A protein surface that mixes charged loops with short nonpolar stretches poses an awkward chemical problem. A binder has to cover the nonpolar side chains while accommodating the acids, bases and backbone groups beside them, all of which would otherwise interact with water. The surface in this case belonged to an alpha/beta hydrolase from Flavobacterium oreochromis, possibly a single domain of it, and the binder was a nanobody of 113 residues. Every structure and every effect on binding described here was computed, and none was measured.

Target sequence: MSSSLPKDYKFNFEIPLEEKFIPSFDGAVQHGLLFKVSKPKGIIFYLHGNAGNVLTWGGISKFYCSLGYDLFILDYRSFGKSDGVIQGEEQMLKDIEIVYNSVSKSYEKKI

Starting nanobody: EVQLVESGGGVVQPGGSLRLSCVASRIIVRYRAMAWYRQTPGNQRDWLATINRYDTRVYADSVKGRFTVSRDNAKNTVYLQMNSLRPEDTALYYCRDIDLGYWGQGTLVTVSS

Predicted starting complex, target first:
Amino acid sequence: MSSSLPKDYKFNFEIPLEEKFIPSFDGAVQHGLLFKVSKPKGIIFYLHGNAGNVLTWGGISKFYCSLGYDLFILDYRSFGKSDGVIQGEEQMLKDIEIVYNSVSKSYEKKI
Amino acid sequence: EVQLVESGGGVVQPGGSLRLSCVASRIIVRYRAMAWYRQTPGNQRDWLATINRYDTRVYADSVKGRFTVSRDNAKNTVYLQMNSLRPEDTALYYCRDIDLGYWGQGTLVTVSS
């Protein structure tokens, strides 16, 4: 629960990153962090646990990016900077599918 | 209880412009994900545009470049500026608070020669 972030929060992780804001099927904007390496082998799409948000989980970027992958960490509805509320599994799976397709489209290897 | 009141609909010729307003009560639009939808008879409501509390503005492909969502926090109002209107934009337009799921009553836009 809980992990809403202030409007103008700035992320200060070591790995270069982009904030992504991606509308889901109903227009609720989902937020995540795309950590980038210079020549990525592919992208890892990370679904964090039920506690925390991308700020809490962003530290794993150092490990995965050291393996040569870009890393995307998604906040579910109502977490971090993501809009909306969780109303059920079907809704969450639609969100995840839309975001996954959006951020992973240009990569050959997707994990 | 939350109320969302849309206005600004009307009849306009193709190529014309309209600005829709959504005045909210009992929520503060600055802190909400607010969105516009439209509906034609027999169809589900289609999402068009969202503005959220981080000032992120996103659009459906069908309206990108023609429609602009904005808000005036002092008036607790969300706007949809619609330019280069086409007959297929004819619909009932709704405002929504996505975070809480509230809907407005709708305002009718007719694009016709």

Residues are numbered sequentially along each chain, without an antibody numbering scheme. On the target, strands supplied Phe21, Pro23, Gly27, Ala28 and Val29, while loops supplied Lys7, Asp26 and the stretch from Lys81 to Val85. The nanobody met this site with its three binding loops, CDR1, CDR2 and CDR3, and with framework residues. At the start, its Tyr37 donated a hydrogen bond to the backbone of target Asp26, its Thr50 bonded to the backbone of Gly27, and its Trp47 lay against Pro23, Asp26 and Gly27. All mutations were in the nanobody, and each trial built on the best design so far.

The first trial was Tyr54Arg, in CDR2. The tyrosine had rested against target Lys7 and Lys81 and formed hydrogen bonds with the backbone of Leu5 and Gly80. The predicted effect on binding was unfavorable, and the starting design was retained. No reliable binding arrangement emerged for the variant. Replacing an aromatic ring with a positive charge between two lysines probably cost packing and added repulsion.

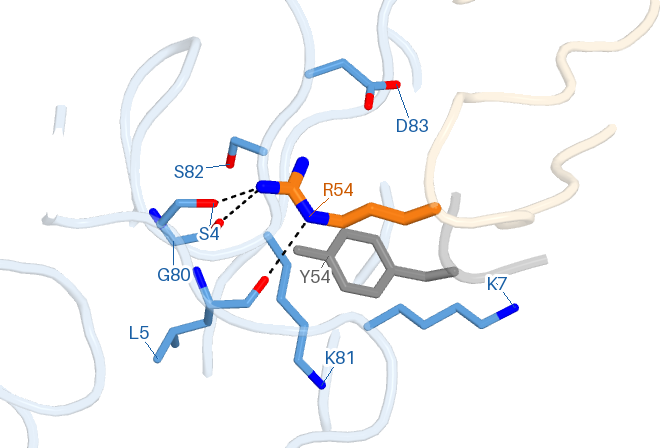
Tyr54Arg near target Leu5, Lys7, Gly80 and Lys81, with the old side chain in gray, the new one in orange and target residues in blue. The close-ups each come from a single predicted structure, whose polar contacts are dashed; the discussion ignores those that don't recur across predictions.

Asp55Gly + Ile98Ser altered CDR2 and CDR3 together. Asp55 had formed a salt bridge with target Lys7, and Ile98 had covered Gly27 and Ala28. Applied to the starting design, the pair disfavored predicted binding and was discarded. The variant could not be placed on the target with confidence. Losing either the charge pair or the nonpolar contact could have been responsible.

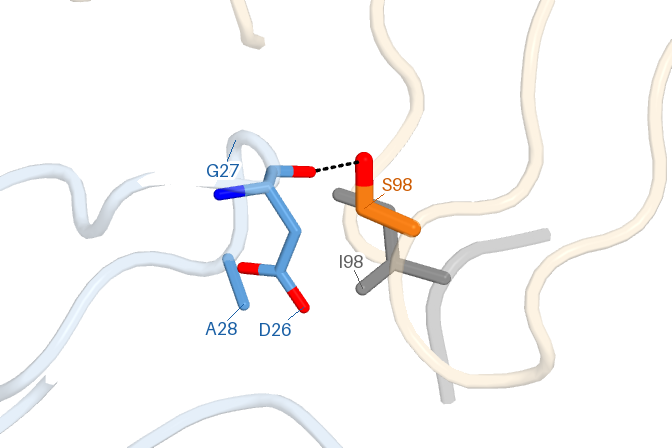
Ile98Ser beside target Asp26, Gly27 and Ala28.

Asp99Asn neutralized a CDR3 residue that had bonded to the backbone of target Gly84 while lying close to the like charge of Asp83. Binding was expected to stay about level, so the mutation was not adopted. The asparagine lay against Gly84 and Val85 without the hydrogen bond. Relief of repulsion may have been offset by the loss of that bond.

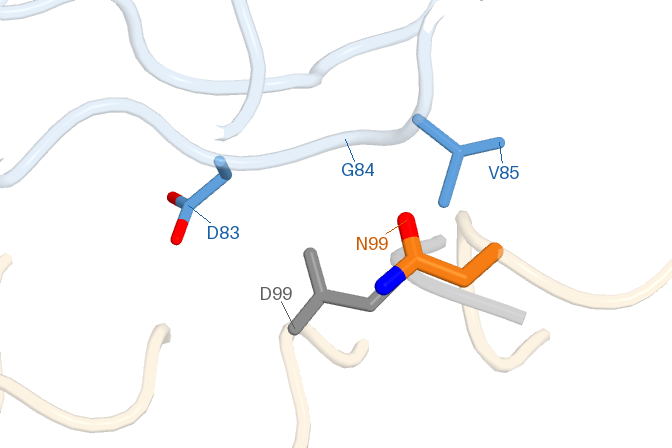
Asp99Asn beside target Asp83, Gly84 and Val85.

Next came Arg30Lys + Thr56Ile. In CDR1, Arg30 had sat near the like charge of target Lys7, and in CDR2, Thr56 had touched Phe21. This variant was predicted to bind better and became the best design so far. Lys30 made no consistent contact with the target, while Ile56 stayed against Phe21. An isoleucine should suit an aromatic neighbor better than a polar threonine does, and repulsion at position 30 may also have eased, but the trial could not divide the credit.

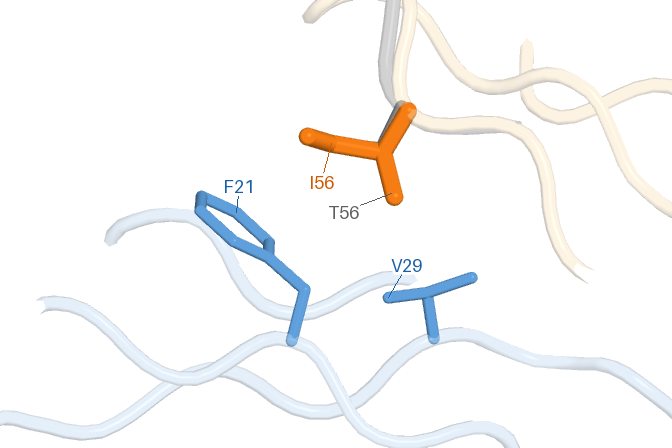
Thr56Ile beside target Phe21 and Val29.

Arg53Tyr replaced a CDR2 arginine that, in this design, formed a salt bridge with target Asp83. The computed effect on binding was favorable, and the mutation was carried forward. The tyrosine lay against Lys7, whose long hydrocarbon stem can pack on an aromatic ring. The hydrogen bonds to the target backbone also changed: nanobody Trp47 and Thr50 now both bonded to Asp26, replacing the bonds from Tyr37 to Asp26 and from Thr50 to Gly27. The new packing and altered fit apparently outweighed an exposed salt bridge.

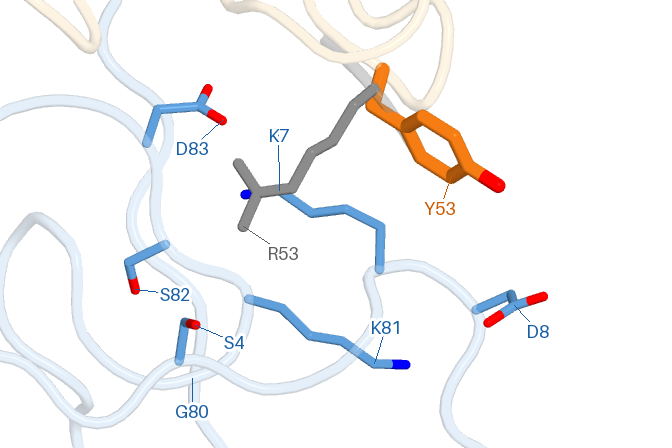
Arg53Tyr among target Lys7, Asp8, Lys81 and Asp83.

Asn52Ile + Val58Leu changed two more CDR2 residues. Asn52 had packed against target Asp83 and hydrogen-bonded to it, and Val58 had rested on Pro23 and Gly27. Applied to the best design so far, the pair strongly disfavored modelled binding and was dropped. No dependable complex was obtained. Isoleucine cannot supply a side-chain hydrogen bond to a carboxylate, although the bulkier leucine may have contributed too.

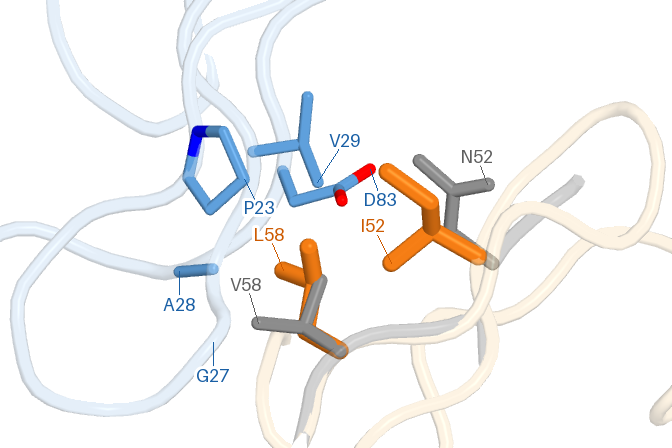
Asn52Ile + Val58Leu, laid onto the earlier design's pose, near target Pro23, Gly27, Val29 and Asp83.

Asn52Phe + Tyr53Phe substituted the partners of target Asp83 and Lys7, respectively. Binding was expected to decrease sharply, and neither mutation was kept. The variant's position on the target was uncertain. Phe53 preserved the ring that had touched Lys7, which made the loss of the polar asparagine the likelier cause, though the missing tyrosine hydroxyl was not tested alone.

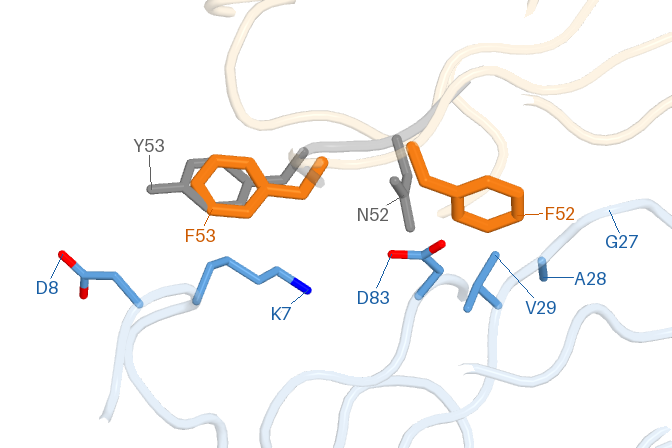
Asn52Phe + Tyr53Phe, laid onto the earlier design's pose, near target Lys7, Val29 and Asp83.

Val58Lys put a long, charged side chain where valine had touched target Pro23 and Gly27. The prediction was essentially no gain and no loss, so valine stayed. Lysine preserved both contacts and added a hydrogen bond to the backbone of Ser24. Its flexible stem evidently could stand in for valine, and the new bond may only have repaid the cost of restraining that stem and displacing water.

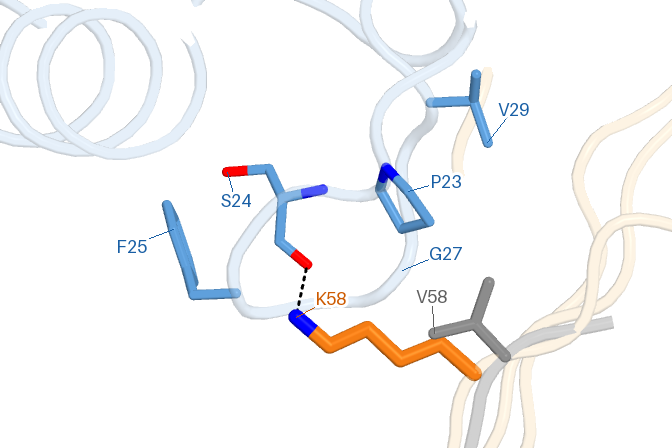
Val58Lys beside target Pro23, Ser24 and Gly27.

Ile98Tyr enlarged a CDR3 residue that by then touched only target Ala28. Its predicted effect on binding was favorable, and it joined the best design so far. The tyrosine kept the Ala28 contact, packed against Asp26 and formed a hydrogen bond with that residue's backbone. Nanobody Asp99 also ceased to lie close to target Asp83. A ring tipped with a hydroxyl seemed well suited to reaching across a nonpolar patch to a polar backbone group.

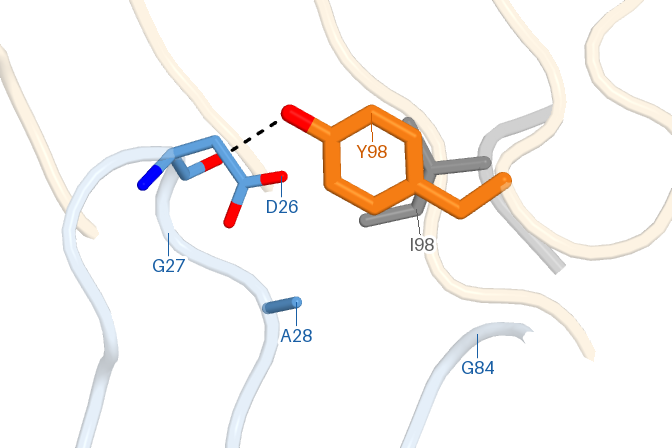
Ile98Tyr beside target Asp26, Gly27 and Ala28.

Tyr98Val then exchanged that partner of Asp26 and Ala28 for a small, branched residue. Applied to the best design so far, it strongly disfavored predicted binding, and tyrosine was retained. Valine reached only Ala28, and the nanobody shifted. Its Trp47 and Thr50 lost their bonds to target Asp26, the original backbone bonds from Tyr37 and Thr50 returned, and Tyr54 lost a bond to the Lys7 backbone. The tyrosine's reach probably helped to steady the whole interface.

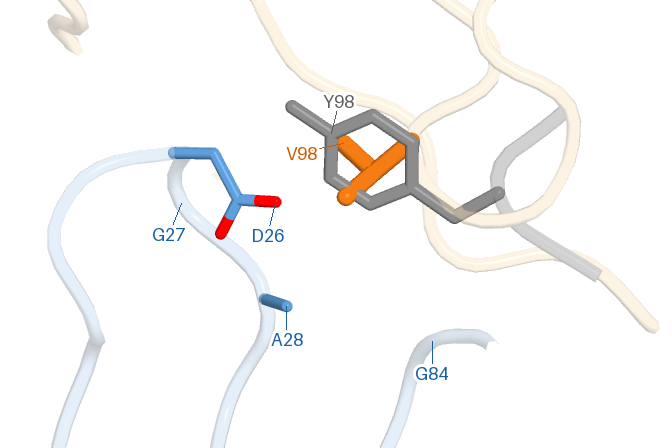
Tyr98Val beside target Asp26, Gly27 and Ala28.

Thr50His + Asn52Arg introduced two larger polar residues into CDR2. Thr50 had bonded to the backbone of target Asp26 and packed on Gly27, while Asn52 had bonded to Asp83. Binding was expected to fall steeply, and the pair was rejected. No trustworthy arrangement was found. Arginine could in principle pair with Asp83, but either new side chain may have been too large for a spot so close to the target.

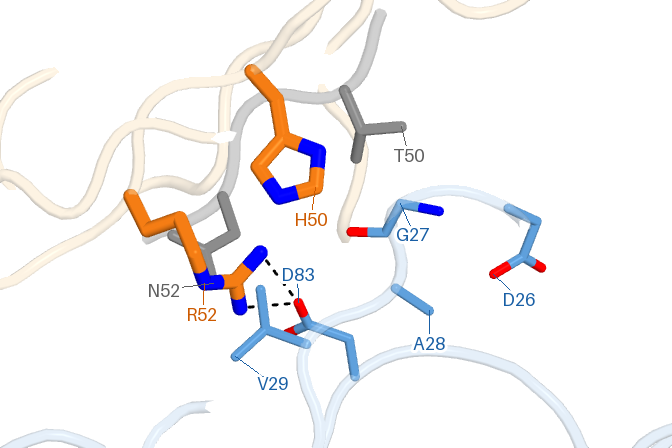
Thr50His + Asn52Arg near target Asp26, Gly27 and Asp83.

Tyr53Ala removed the ring that lay against target Lys7. The variant was predicted to bind much worse and was dropped. Alanine scarcely reached the lysine, and the backbone hydrogen bonds reverted to their starting pattern. This supported the inference that Tyr53 contributed through its own packing, beyond simply removing the arginine's charge.

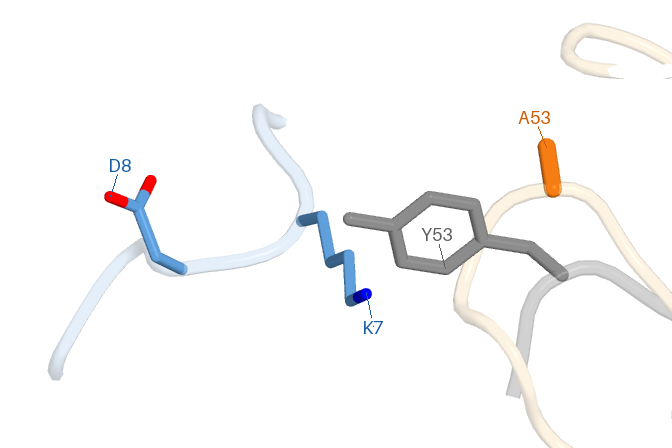
Tyr53Ala beside target Lys7 and Asp8.

Ile56Leu exchanged one isomer for another at a position that now touched both target Phe21 and Val29. The computed effect on binding was strongly unfavorable, so isoleucine remained. Leucine kept Phe21 but lost Val29, and nanobody Trp47 and Thr50 again gave up their bonds to target Asp26. Since the two side chains have the same size and similar hydrophobicity, the position of the branch probably mattered.

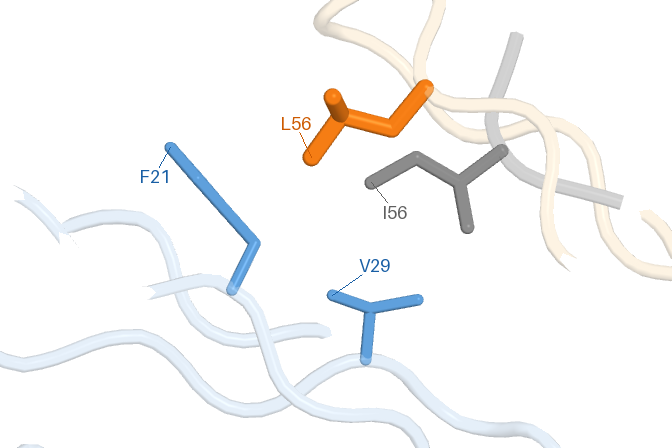
Ile56Leu beside target Phe21 and Val29.

Val58Phe placed an aromatic ring at the contact with target Pro23 and Gly27. Applied to the best design so far, it heavily disfavored modelled binding and was set aside. The variant had no well-defined placement. Because lysine had been tolerated here, length alone was an unlikely explanation. A broad, rigid ring may have been unable to bend out of the way.

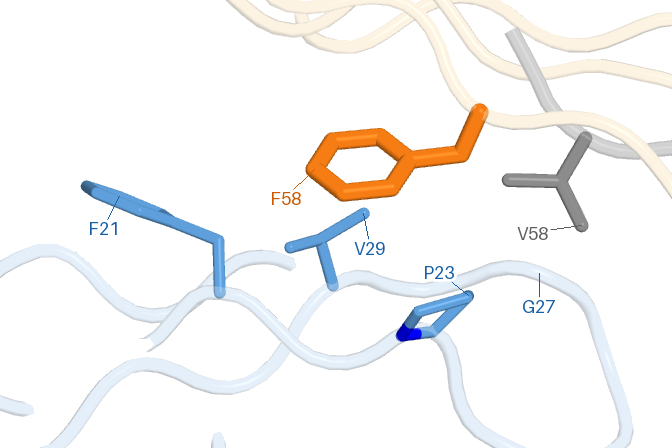
Val58Phe near target Phe21, Pro23, Gly27 and Val29.

Ile56Ala trimmed the partner of target Phe21 and Val29 to a methyl group. Binding was expected to decrease greatly, and the mutation was not kept. Alanine still touched Phe21 but missed Val29, and the starting backbone bonds returned. It was presumably too short to span the two residues.

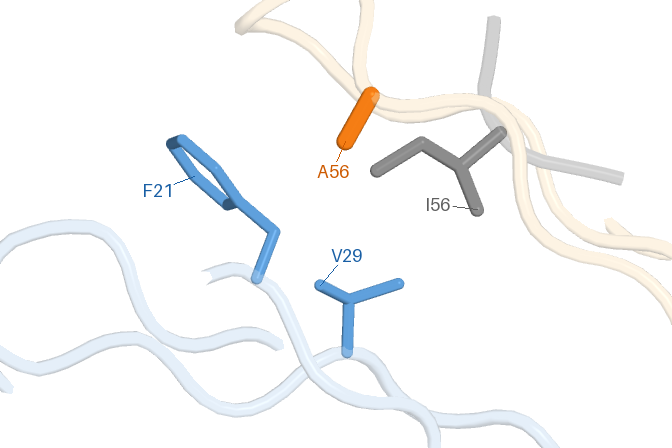
Ile56Ala beside target Phe21 and Val29.

Asn52Phe + Asp99Gly replaced the hydrogen-bonding partner of target Asp83 along with a CDR3 residue that by then only grazed Gly84 and Val85. This variant was predicted to bind far worse and was discarded. Its arrangement on the target could not be established. Position 52 had more contact to lose and was the likelier cause, although glycine could also have loosened CDR3.

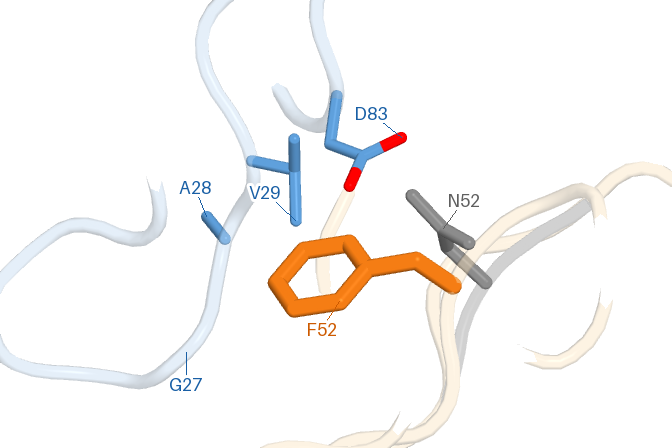
Asn52Phe, laid onto the earlier design's pose, near target Ala28, Val29 and Asp83.

Asn52Trp changed the partner of target Asp83 by itself. The predicted effect on binding was strongly unfavorable, and asparagine was retained. Again, no convincing complex resulted. Tryptophan can donate a hydrogen bond, but its bulk probably prevented it from doing so in the asparagine's place. Here a mutation at position 52 was enough to account for the loss.

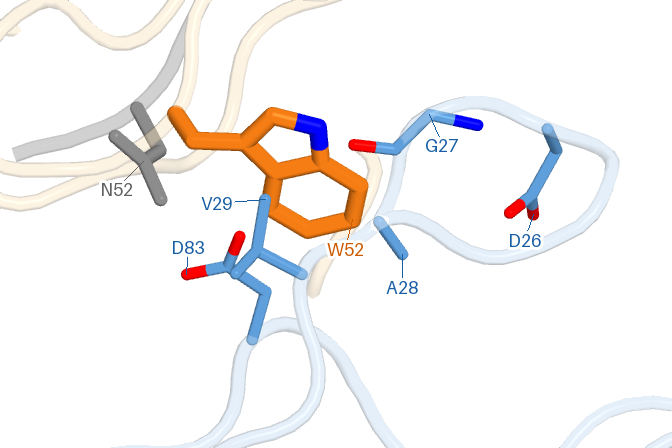
Asn52Trp, laid onto the earlier design's pose, near target Gly27, Val29 and Asp83.

Ile56Val shortened the side chain touching target Phe21 and Val29 by one carbon while preserving its branch point. Applied to the best design so far, it strongly disfavored predicted binding and was rejected. Valine touched only Phe21, and the backbone bonds reverted as they had with leucine and alanine. The position appeared to need both the branching and the length of isoleucine.

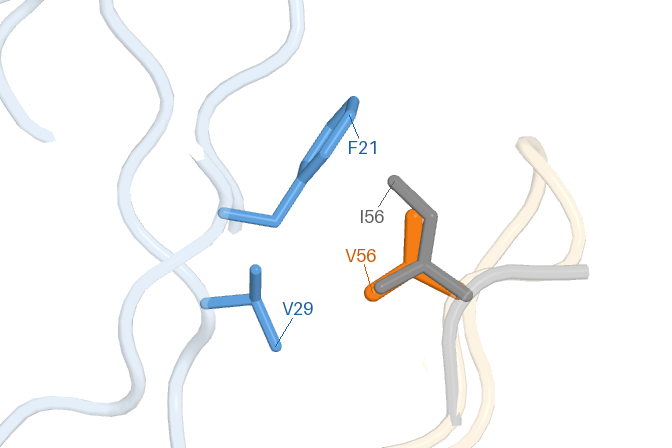
Ile56Val beside target Phe21 and Val29, with the old binder laid onto the new pose.

The best design overall therefore carried Arg30Lys + Arg53Tyr + Thr56Ile + Ile98Tyr. It was predicted to bind far better than the starting nanobody, and its interface was modelled with confidence.

Final nanobody: EVQLVESGGGVVQPGGSLRLSCVASRIIVKYRAMAWYRQTPGNQRDWLATINYYDIRVYADSVKGRFTVSRDNAKNTVYLQMNSLRPEDTALYYCRDYDLGYWGQGTLVTVSS

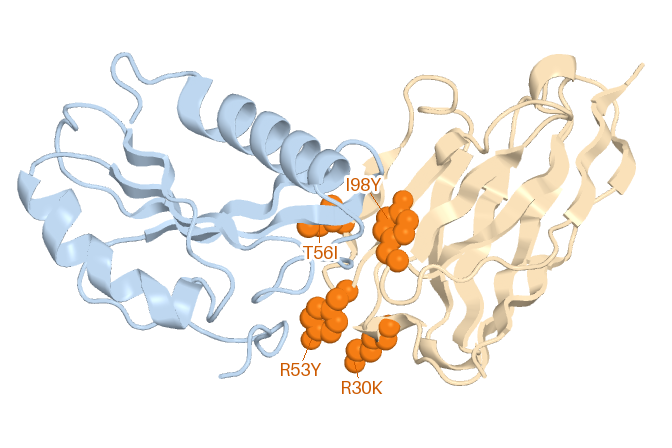
The whole final complex, with the target in pale blue, the nanobody in pale orange and the side chains that differ from the start as orange spheres.

For this target, the predictions favored closely fitted packing combined with hydrogen bonds to exposed backbone. Target Asp26 was the hub, with its backbone bonded to nanobody Trp47, Thr50 and Tyr98, the last of which also covered Ala28. Target Phe21 and Val29 were best served by isoleucine at position 56, the only residue tried there that was seen to span both. Around target Lys7, tyrosines at positions 53 and 54 were preferred to arginines. Target Asp83 appeared to want a compact hydrogen-bond donor at position 52, since every variant lacking that asparagine fared much worse, although only tryptophan was tested alone. Position 58, over Pro23 and Gly27, accepted either valine or a flexible lysine, and position 99 tolerated loss of its charge.

The predictions argued against bulky rings at positions 52 and 58, against small side chains at 53 and 98, and against even conservative replacements for Ile56. They also gave no reason to prize a salt bridge or an extra hydrogen bond for its own sake. The favored side chains were those whose shape fitted the target while leaving the hydrogen bonds around Asp26 in place.